The target was galactoside O-acetyltransferase.

Target sequence: MLDSKIRLENFDSGKGYSKGANYLTIVGWYVIKWLFFLTSVPYPSGLKVFLLKLFGAKAGKGIIIKPKVNIHMPWRIEIGDYAWIGEEVFILNFEQVTIGNNVCISQRAFLCGGNHDYLDPGFMYRNGPIVVRDGAWVGASCFIGPNVVIGIDAVVSAGSVVTKSVSANGIYKGNPAEFVKKRWD

Starting minibinder sequence: GFPDITPDMPPLEQRVRFLELFARDPEGRRFWEAFLRALGFSPEAREALDEMLPEILEWAREALR

Structure prediction before any mutation:
């Protein structure tokens, strides 16, 4: 190699990744998402949950979804009862994302289920699921990486970068996020 | 006629005009119904969403004000 080892022309988007839906569903979701989700219009959360379910999501009751929430693949998301999904939250769910009951995901949080293998010259996908367990609070502008479990009642402070699972009842902060203290005694 | 939708108009206005097309214009409404059918939605789901269109328009138009 004269300069660099990376060869993006050799990237195979079909390896380590599937869309999980047919072409019409994918295009249809982009249209519906553009009309009703990626807008400042505060459409009722019930409409948004109904649309998610039409595209294969599993969703409980009492869910709040704020404007400009971007969910990449509704057929790969579960959202529990009384979850709050804040404005401009981005859920890049190349693999399953599971949000438990009474979870709050604050504004501009990024649940990023996608990654690449930086040691692969072909830059192949290294995606993984994300689980946010019951009662957890993901603070504003947090990054949550693939293969992360946010434990029951855990808190991730605003602006944190979480690349490893966090314990139930723990408060975590920083980049990388580190344990600070227990939430409940 | 129905006003043209152009790429340079504000994004919220574009959305409102598309929704008006789907709800009010006979050909636009036929395309909307065909779109939902092509997605494979049940008759009940298609009817429910179609019945929501007037309320959806009200929400969208209020946001323009």
């Amino acid at each position: 190699m004269l300069d660099s080892k990376i060869r993006l022309e050799n990237f195979d988007s079909g390896k380590g990744y599937s869309k999980g839906a047919n072409y019409l569903t994918i295009v249809g979701w982009y249209v519906i998402k553009w009309l009703f989700f990626l807008t400042s219009v505060p459409y009722p959360s019930g409409l948004k949950v109904f649309l998610l379910k039409l595209f294969g999501a599993k969703a409980g009751k009492g869910i709040i979804i704020k404007p400009k929430v971007n969910i990449h693949m509704p057929w790969r998301i579960e959202i529990g009862d009384y979850a709050w999904i804040g404005e401009e939250v981005f859920i890049l769910n190349f693999e399953q994302v599971t949000i438990g009951n009474n979870v709050c995901i604050s504004q501009r949080a990024f649940l990023c289920g996608g990654n690449h293998d930086y040691l692969d010259p072909g830059f192949m996908y290294r995606n993984g699921p994300i689980v946010v367990r019951d009662g957890a609070w993901v603070g504003a502008s947090c990054f949550i990486g693939p293969n992360v479990v946010i434990g029951i009642d855990a808190v991730v402070s605003a602006g944190s970068v979480v690349t490893k699972s966090v314990s139930a009842n723990g408060i975590y902060k920083g980049n990388p996020a580190e344990f600070v203290k227990k939430r409940w005694d | 006629g129905f006003p043209d939708i152009t790429p340079d108009m504000p994004p919220l206005e574009q959305r409102v005009r598309f929704l008006e097309l789907f709800a009010r214009d006979p050909e636009g409404r036929r395309f909307w119904e065909a779109f939902l059918r092509a997605l494979g939605f049940s008759p009940e789901a298609r009817e429910a969403l179609d019945e929501m269109l007037p309320e959806i328009l009200e929400w969208a138009r209020e946001a323009l004000r």

All structures and outcomes here were computed predictions, and none was measured in a lab.

The first variant carried Phe22Tyr in the binder's first helix, where the phenylalanine had only grazed target Leu35. The mutation lowered predicted affinity. The tyrosine made no stable contact, and binder Phe35 lost target Ile32, although contacts appeared elsewhere. A hydroxyl may have been poorly suited to this nonpolar edge.

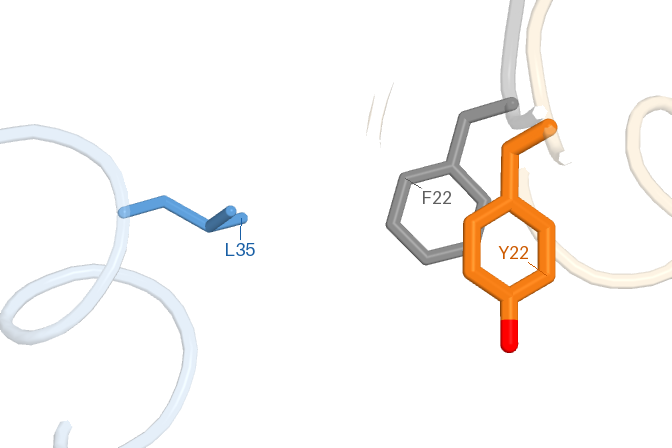
Phe22Tyr beside target Leu35, with the old side chain in gray, the new one in orange and target residues in blue. The close-ups each come from a single predicted structure, whose polar contacts are dashed; the discussion ignores those that don't recur across predictions.

Ile56Leu changed a third-helix residue that lay against target Phe36, Tyr43 and Leu47. This variant was predicted to bind more strongly than the starting design and became the parent sequence. Leucine touched the same residues, so the gain probably came from shape: moving the branch away from the backbone may have eased the fit within the helix.

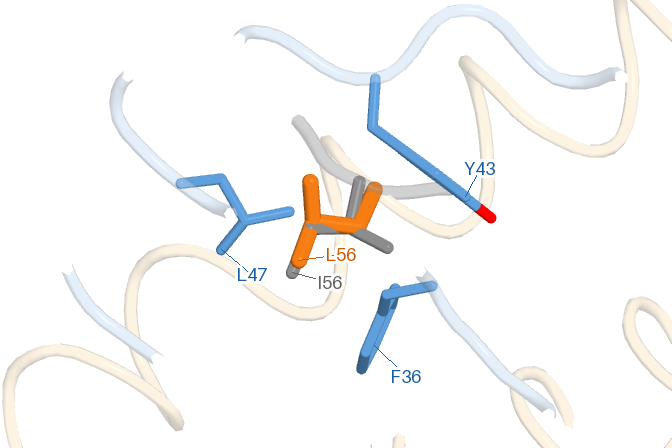
Ile56Leu with target Phe36, Tyr43 and Leu47.

Phe18Met replaced a first-helix ring that rested on target Trp34. When it was introduced into the parent sequence, modelled binding was left essentially unchanged, and it was not kept. Methionine reached target Leu35 as well as Trp34, which perhaps offset the loss of the rigid ring.

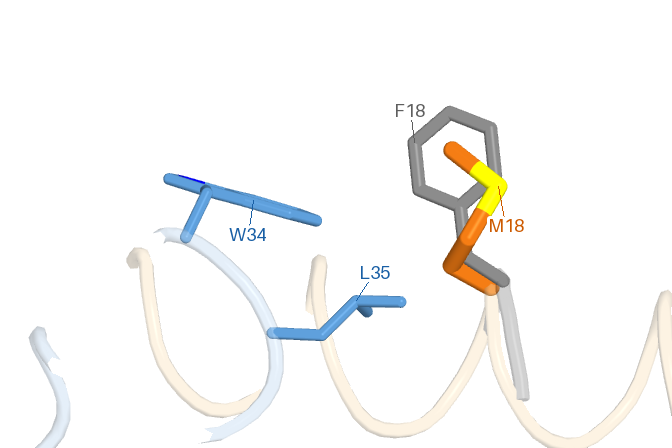
Phe18Met with target Trp34 and Leu35.

Leu39Tyr enlarged a second-helix residue that sat against target Gly28 and Phe55. The variant's predicted grip loosened sharply, and it could not be placed reliably on the target. Glycine lets a neighbouring helix approach closely, and the space there was probably too tight for a large ring with a polar tip.

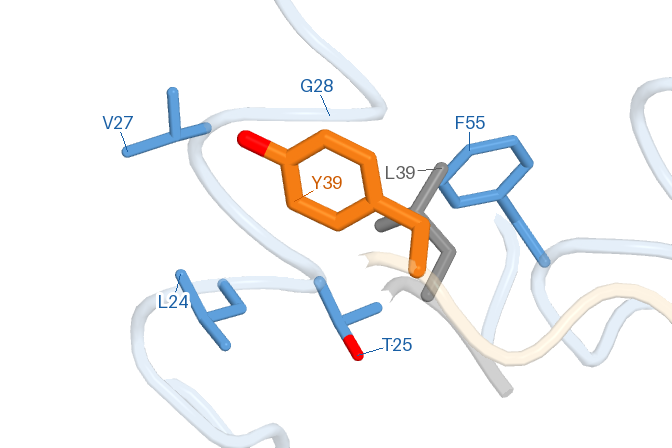
Leu39Tyr with target Leu24, Thr25, Val27, Gly28 and Phe55.

Leu49Phe altered a third-helix residue in contact with target Phe50 and Leu54. The mutation greatly lowered predicted affinity. The phenylalanine reached target Ile32, Phe36, Phe50 and Leu51, but left Leu54, while binder Phe35 lost target Ile32. Despite its wider reach, the ring may have crowded its neighbours and disturbed their packing.

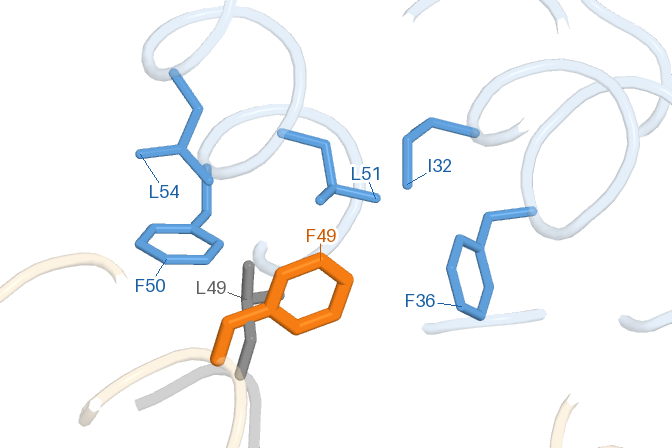
Leu49Phe among target Ile32, Phe36, Phe50, Leu51 and Leu54.

Leu56Ser put a small polar residue where leucine had met target Phe36, Tyr43 and Leu47. This variant was expected to bind about as strongly as the parent sequence, which kept its leucine. Serine retained only target Tyr43; binder Ala48 gained target Phe50, and binder Leu19 lost target Leu35. Hydrophobic bulk at position 56 was apparently dispensable.

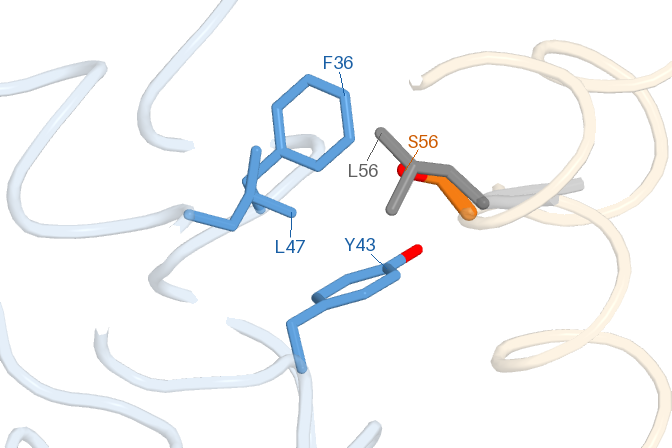
Leu56Ser with target Phe36, Tyr43 and Leu47.

Phe41Val shortened a residue in the loop between the binder's second and third helices, where the ring had covered target Leu54 and Phe55. With this mutation, predicted binding was weakened. Valine held only target Leu54, and binder Leu19 lost target Leu35. The smaller side chain probably could not span both of the ring's partners.

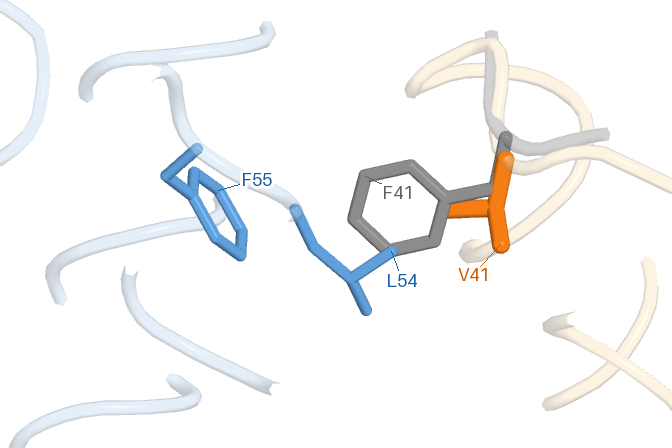
Phe41Val with target Leu54 and Phe55.

Ala63Leu added bulk near the end of the third helix, where alanine had touched target Val41. The modelled grip loosened greatly. Leucine met target Val41 and Pro42, and binder Leu12 and Ala60 also reached Val41, while binder Leu19 lost target Leu35. The added contacts did not explain the loss, though the larger residue may have shifted the binder against this target loop.

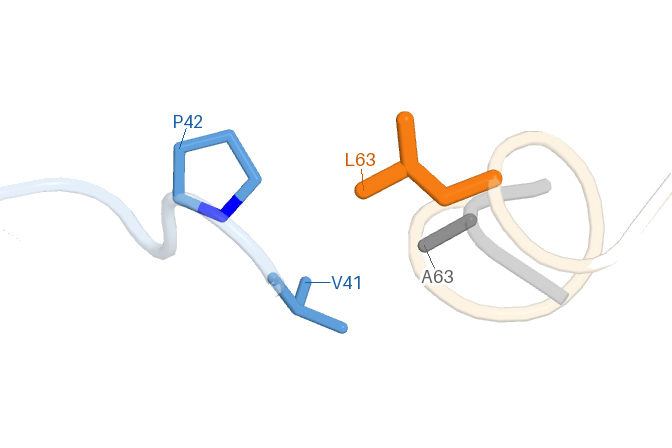
Ala63Leu with target Val41 and Pro42.

Arg15Phe removed a first-helix arginine that hydrogen-bonded to the backbone of target Trp34 and Leu38 and lay against Trp34, Leu35 and Thr39. The mutation cut predicted affinity steeply, and no dependable binding arrangement emerged. A phenylalanine side chain cannot donate hydrogen bonds, so the binder probably lost a polar anchor that oriented it on a largely greasy surface.

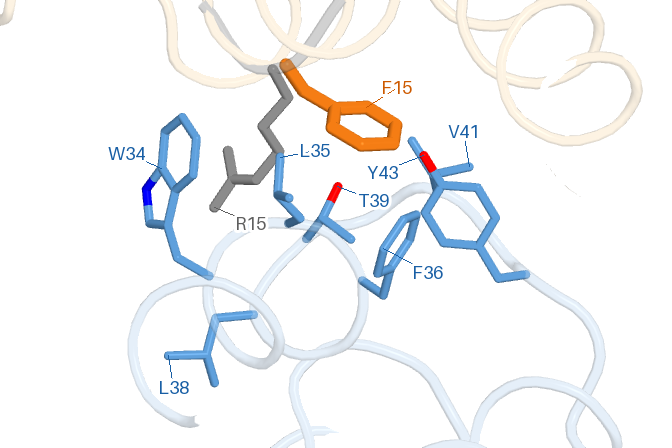
Arg15Phe laid onto the parent sequence's pose, with target Trp34, Leu35, Leu38, Thr39 and nearby residues.

Trp59Glu placed an acid in the third helix, where tryptophan had rested on target Tyr43 and Pro44. This variant was predicted to bind far more weakly than the parent sequence. Glutamate kept only target Tyr43. It probably covered too little of this nonpolar loop and brought a charge that was costly to bury.

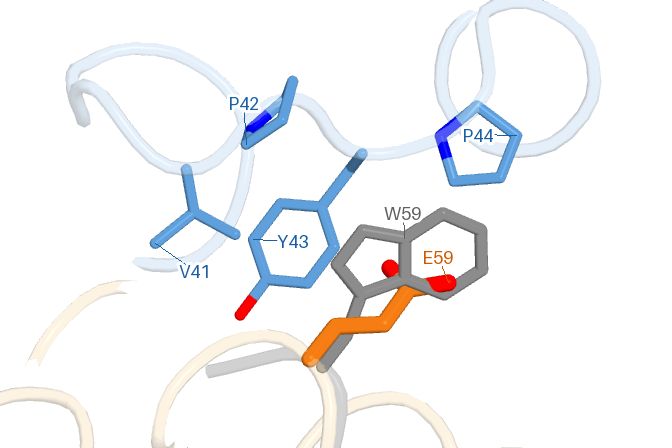
Trp59Glu with target Val41, Pro42, Tyr43 and Pro44.

Leu12Ile, Arg15His and Leu39Ala were made together. In the first helix, Leu12 had brushed target Thr39 and Val41, and Arg15 had bonded to the backbone of target Trp34 and Leu38; in the second, Leu39 had met target Gly28 and Phe55. When all three were introduced, computed binding was severely weakened, and the binder's placement became uncertain. Histidine's shorter reach and alanine's smaller surface were both plausible causes, but no single mutation could be blamed.

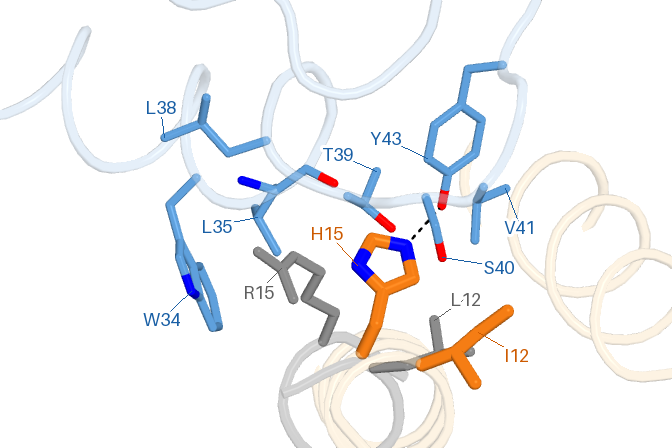
Arg15His and Leu12Ile with target Trp34, Leu35, Leu38, Thr39, Val41 and nearby residues.

Phe35His changed a second-helix ring that lay across target Gly28, Val31 and Ile32. The variant's predicted grip loosened markedly. Histidine found no lasting contact, and binder Leu19, Trp32 and Leu39 lost target Leu35, Ile32 and Gly28, respectively. The polar ring seemed a poor match for this patch, and the wider losses suggested that phenylalanine helped seat the whole helix.

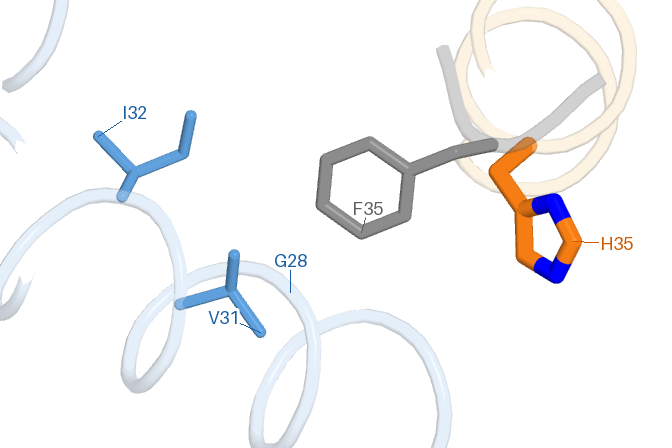
Phe35His with target Gly28, Val31 and Ile32.

Leu56Met put a flexible, unbranched chain where leucine had touched target Phe36, Tyr43 and Leu47. The mutation kept predicted affinity about the same and was not carried forward. Methionine held those partners and added target Pro44. Binder Ala48 gained target Phe50, but binder Leu19 and Met52 lost target Leu35 and Leu47, respectively, so gains and losses may have cancelled.

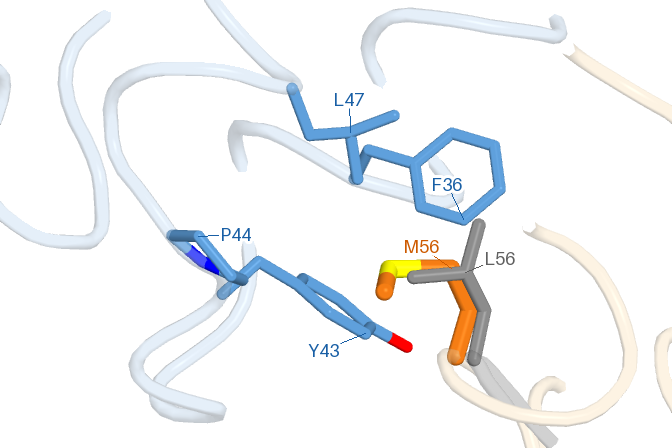
Leu56Met with target Phe36, Tyr43, Pro44 and Leu47.

Leu19Gln introduced an amide into the first helix, where leucine had contacted target Leu35 and Phe36. This variant was expected to bind much more weakly than the parent sequence, and its position on the target was unresolved. Glutamine is close to leucine in size, so the likely problem was a polar group facing side chains that offered it no hydrogen bonds.

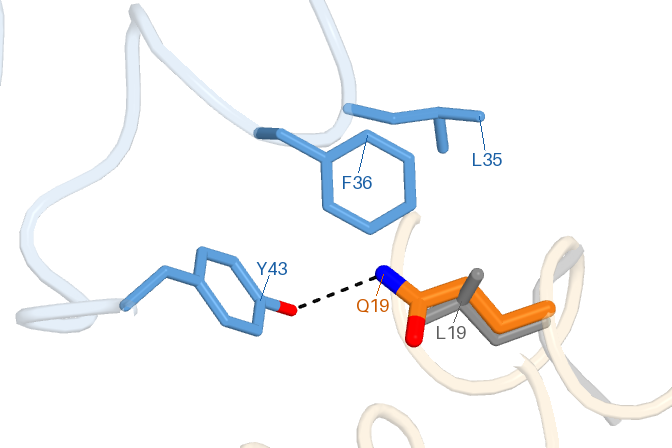
Leu19Gln with target Leu35, Phe36 and Tyr43.

Leu49Lys put a positive charge where the third-helix leucine had met target Phe50 and Leu54. With lysine there, modelled binding was greatly weakened, and no convincing complex formed. Burying the charge was probably costly. Together with the phenylalanine result, this suggested that the site needed both nonpolar character and moderate size.

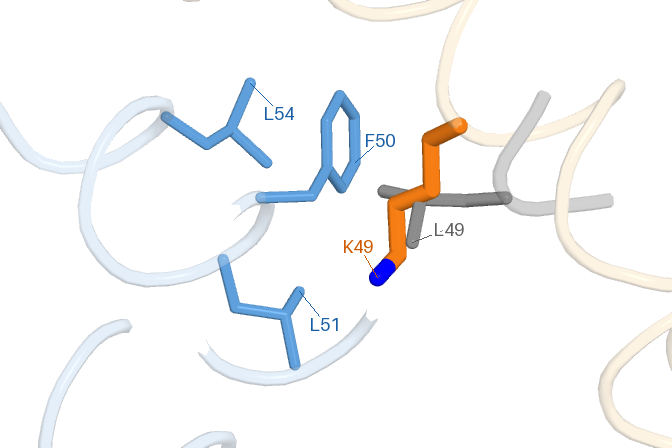
Leu49Lys with target Phe50, Leu51 and Leu54.

Leu56Val shortened the side chain facing target Phe36, Tyr43 and Leu47. The predicted grip loosened. Valine lost target Leu47, while binder Ala48 gained target Phe50. Lost reach alone was an unlikely cause, since serine had given up more without penalty. Valine and isoleucine both branch at the beta carbon, next to the backbone, and that shape may have fitted poorly here.

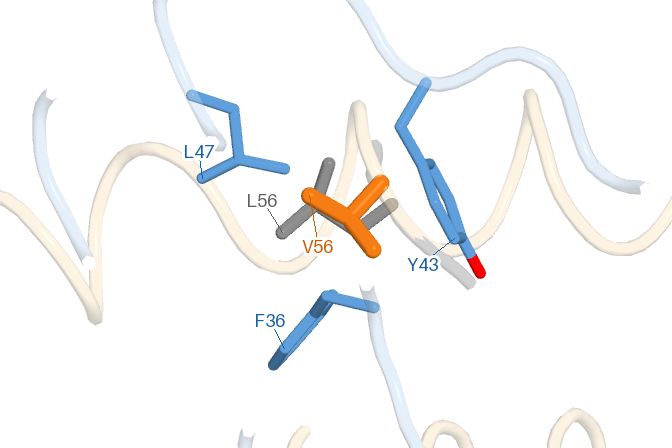
Leu56Val with target Phe36, Tyr43 and Leu47.

Phe18Tyr added a hydroxyl to the first-helix ring resting on target Trp34. The mutation raised predicted affinity and joined Ile56Leu in the parent sequence. Tyrosine still touched only target Trp34, with no new hydrogen bond to the target, and binder Leu19 lost target Leu35. The contacts did not account for the gain, though the hydroxyl may have suited a partly exposed position.

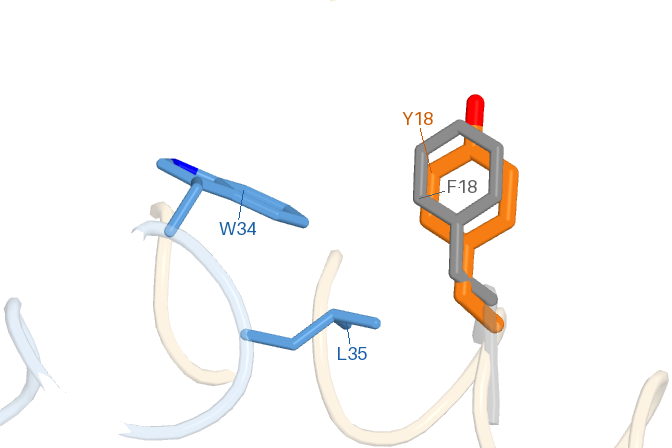
Phe18Tyr with target Trp34 and Leu35.

Val16Ala, Ala34Gly and Trp59Met were made together. Binder Val16 in the first helix and Ala34 in the second had no consistent target contact, whereas Trp59 lay on target Pro42, Tyr43 and Pro44. This variant was predicted to bind more strongly than the parent sequence, and all three mutations were kept. Methionine touched target Val41, Tyr43 and Pro44, binder Ala63 lost target Val41, and positions 16 and 34 stayed off the interface. A flexible nonpolar chain may have followed the target loop well, but its effect could not be separated from those of the other mutations.

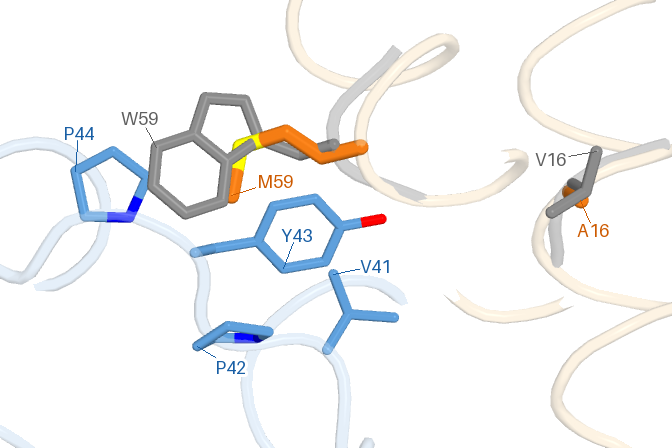
Trp59Met and Val16Ala with target Val41, Pro42, Tyr43 and Pro44.

That variant was the best design overall. It carried Val16Ala, Phe18Tyr, Ala34Gly, Ile56Leu and Trp59Met, had a confidently modelled interface, and was predicted to bind far more strongly than the starting design.

Final sequence: GFPDITPDMPPLEQRARYLELFARDPEGRRFWEGFLRALGFSPEAREALDEMLPELLEMAREALR

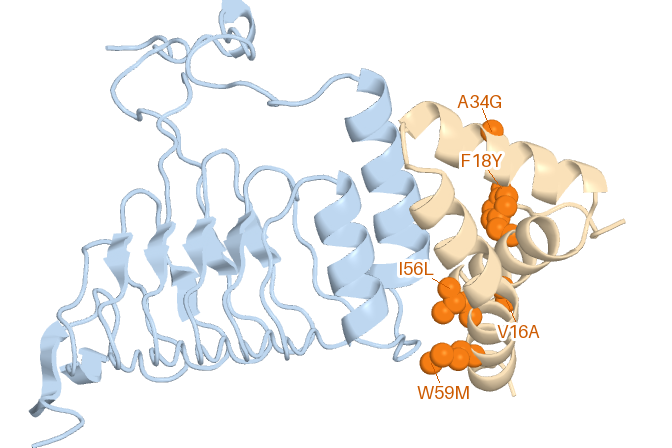
The final complex, with the target in pale blue, the binder in pale orange and the side chains that differ from the start as orange spheres.

Overall, the predictions favored a closely fitted hydrophobic face with a polar anchor, binder Arg15, bonded to the backbone of target Trp34 and Leu38. The nonpolar face relied on binder Leu19 against target Phe36, binder Phe35 across target Gly28, Val31 and Ile32, and binder Phe41 over target Leu54 and Phe55. Leucine was the best residue tried at binder position 39, near target Gly28, and at position 49, near target Phe50.

Other binder positions allowed more choice. Tyrosine was preferred at 18, beside target Trp34. Position 56 favored side chains without beta branching, with leucine, methionine and serine faring alike. Position 59 suited a sizeable nonpolar residue over target Tyr43 and Pro44, although methionine was tested only alongside other mutations.

The predictions argued against replacing binder Arg15, putting polar or charged groups at 19, 35, 49 or 59, adding a hydroxyl at 22, shrinking 41, or adding bulk at 39, 49 or 63. Touching more of the target did not by itself improve predicted binding.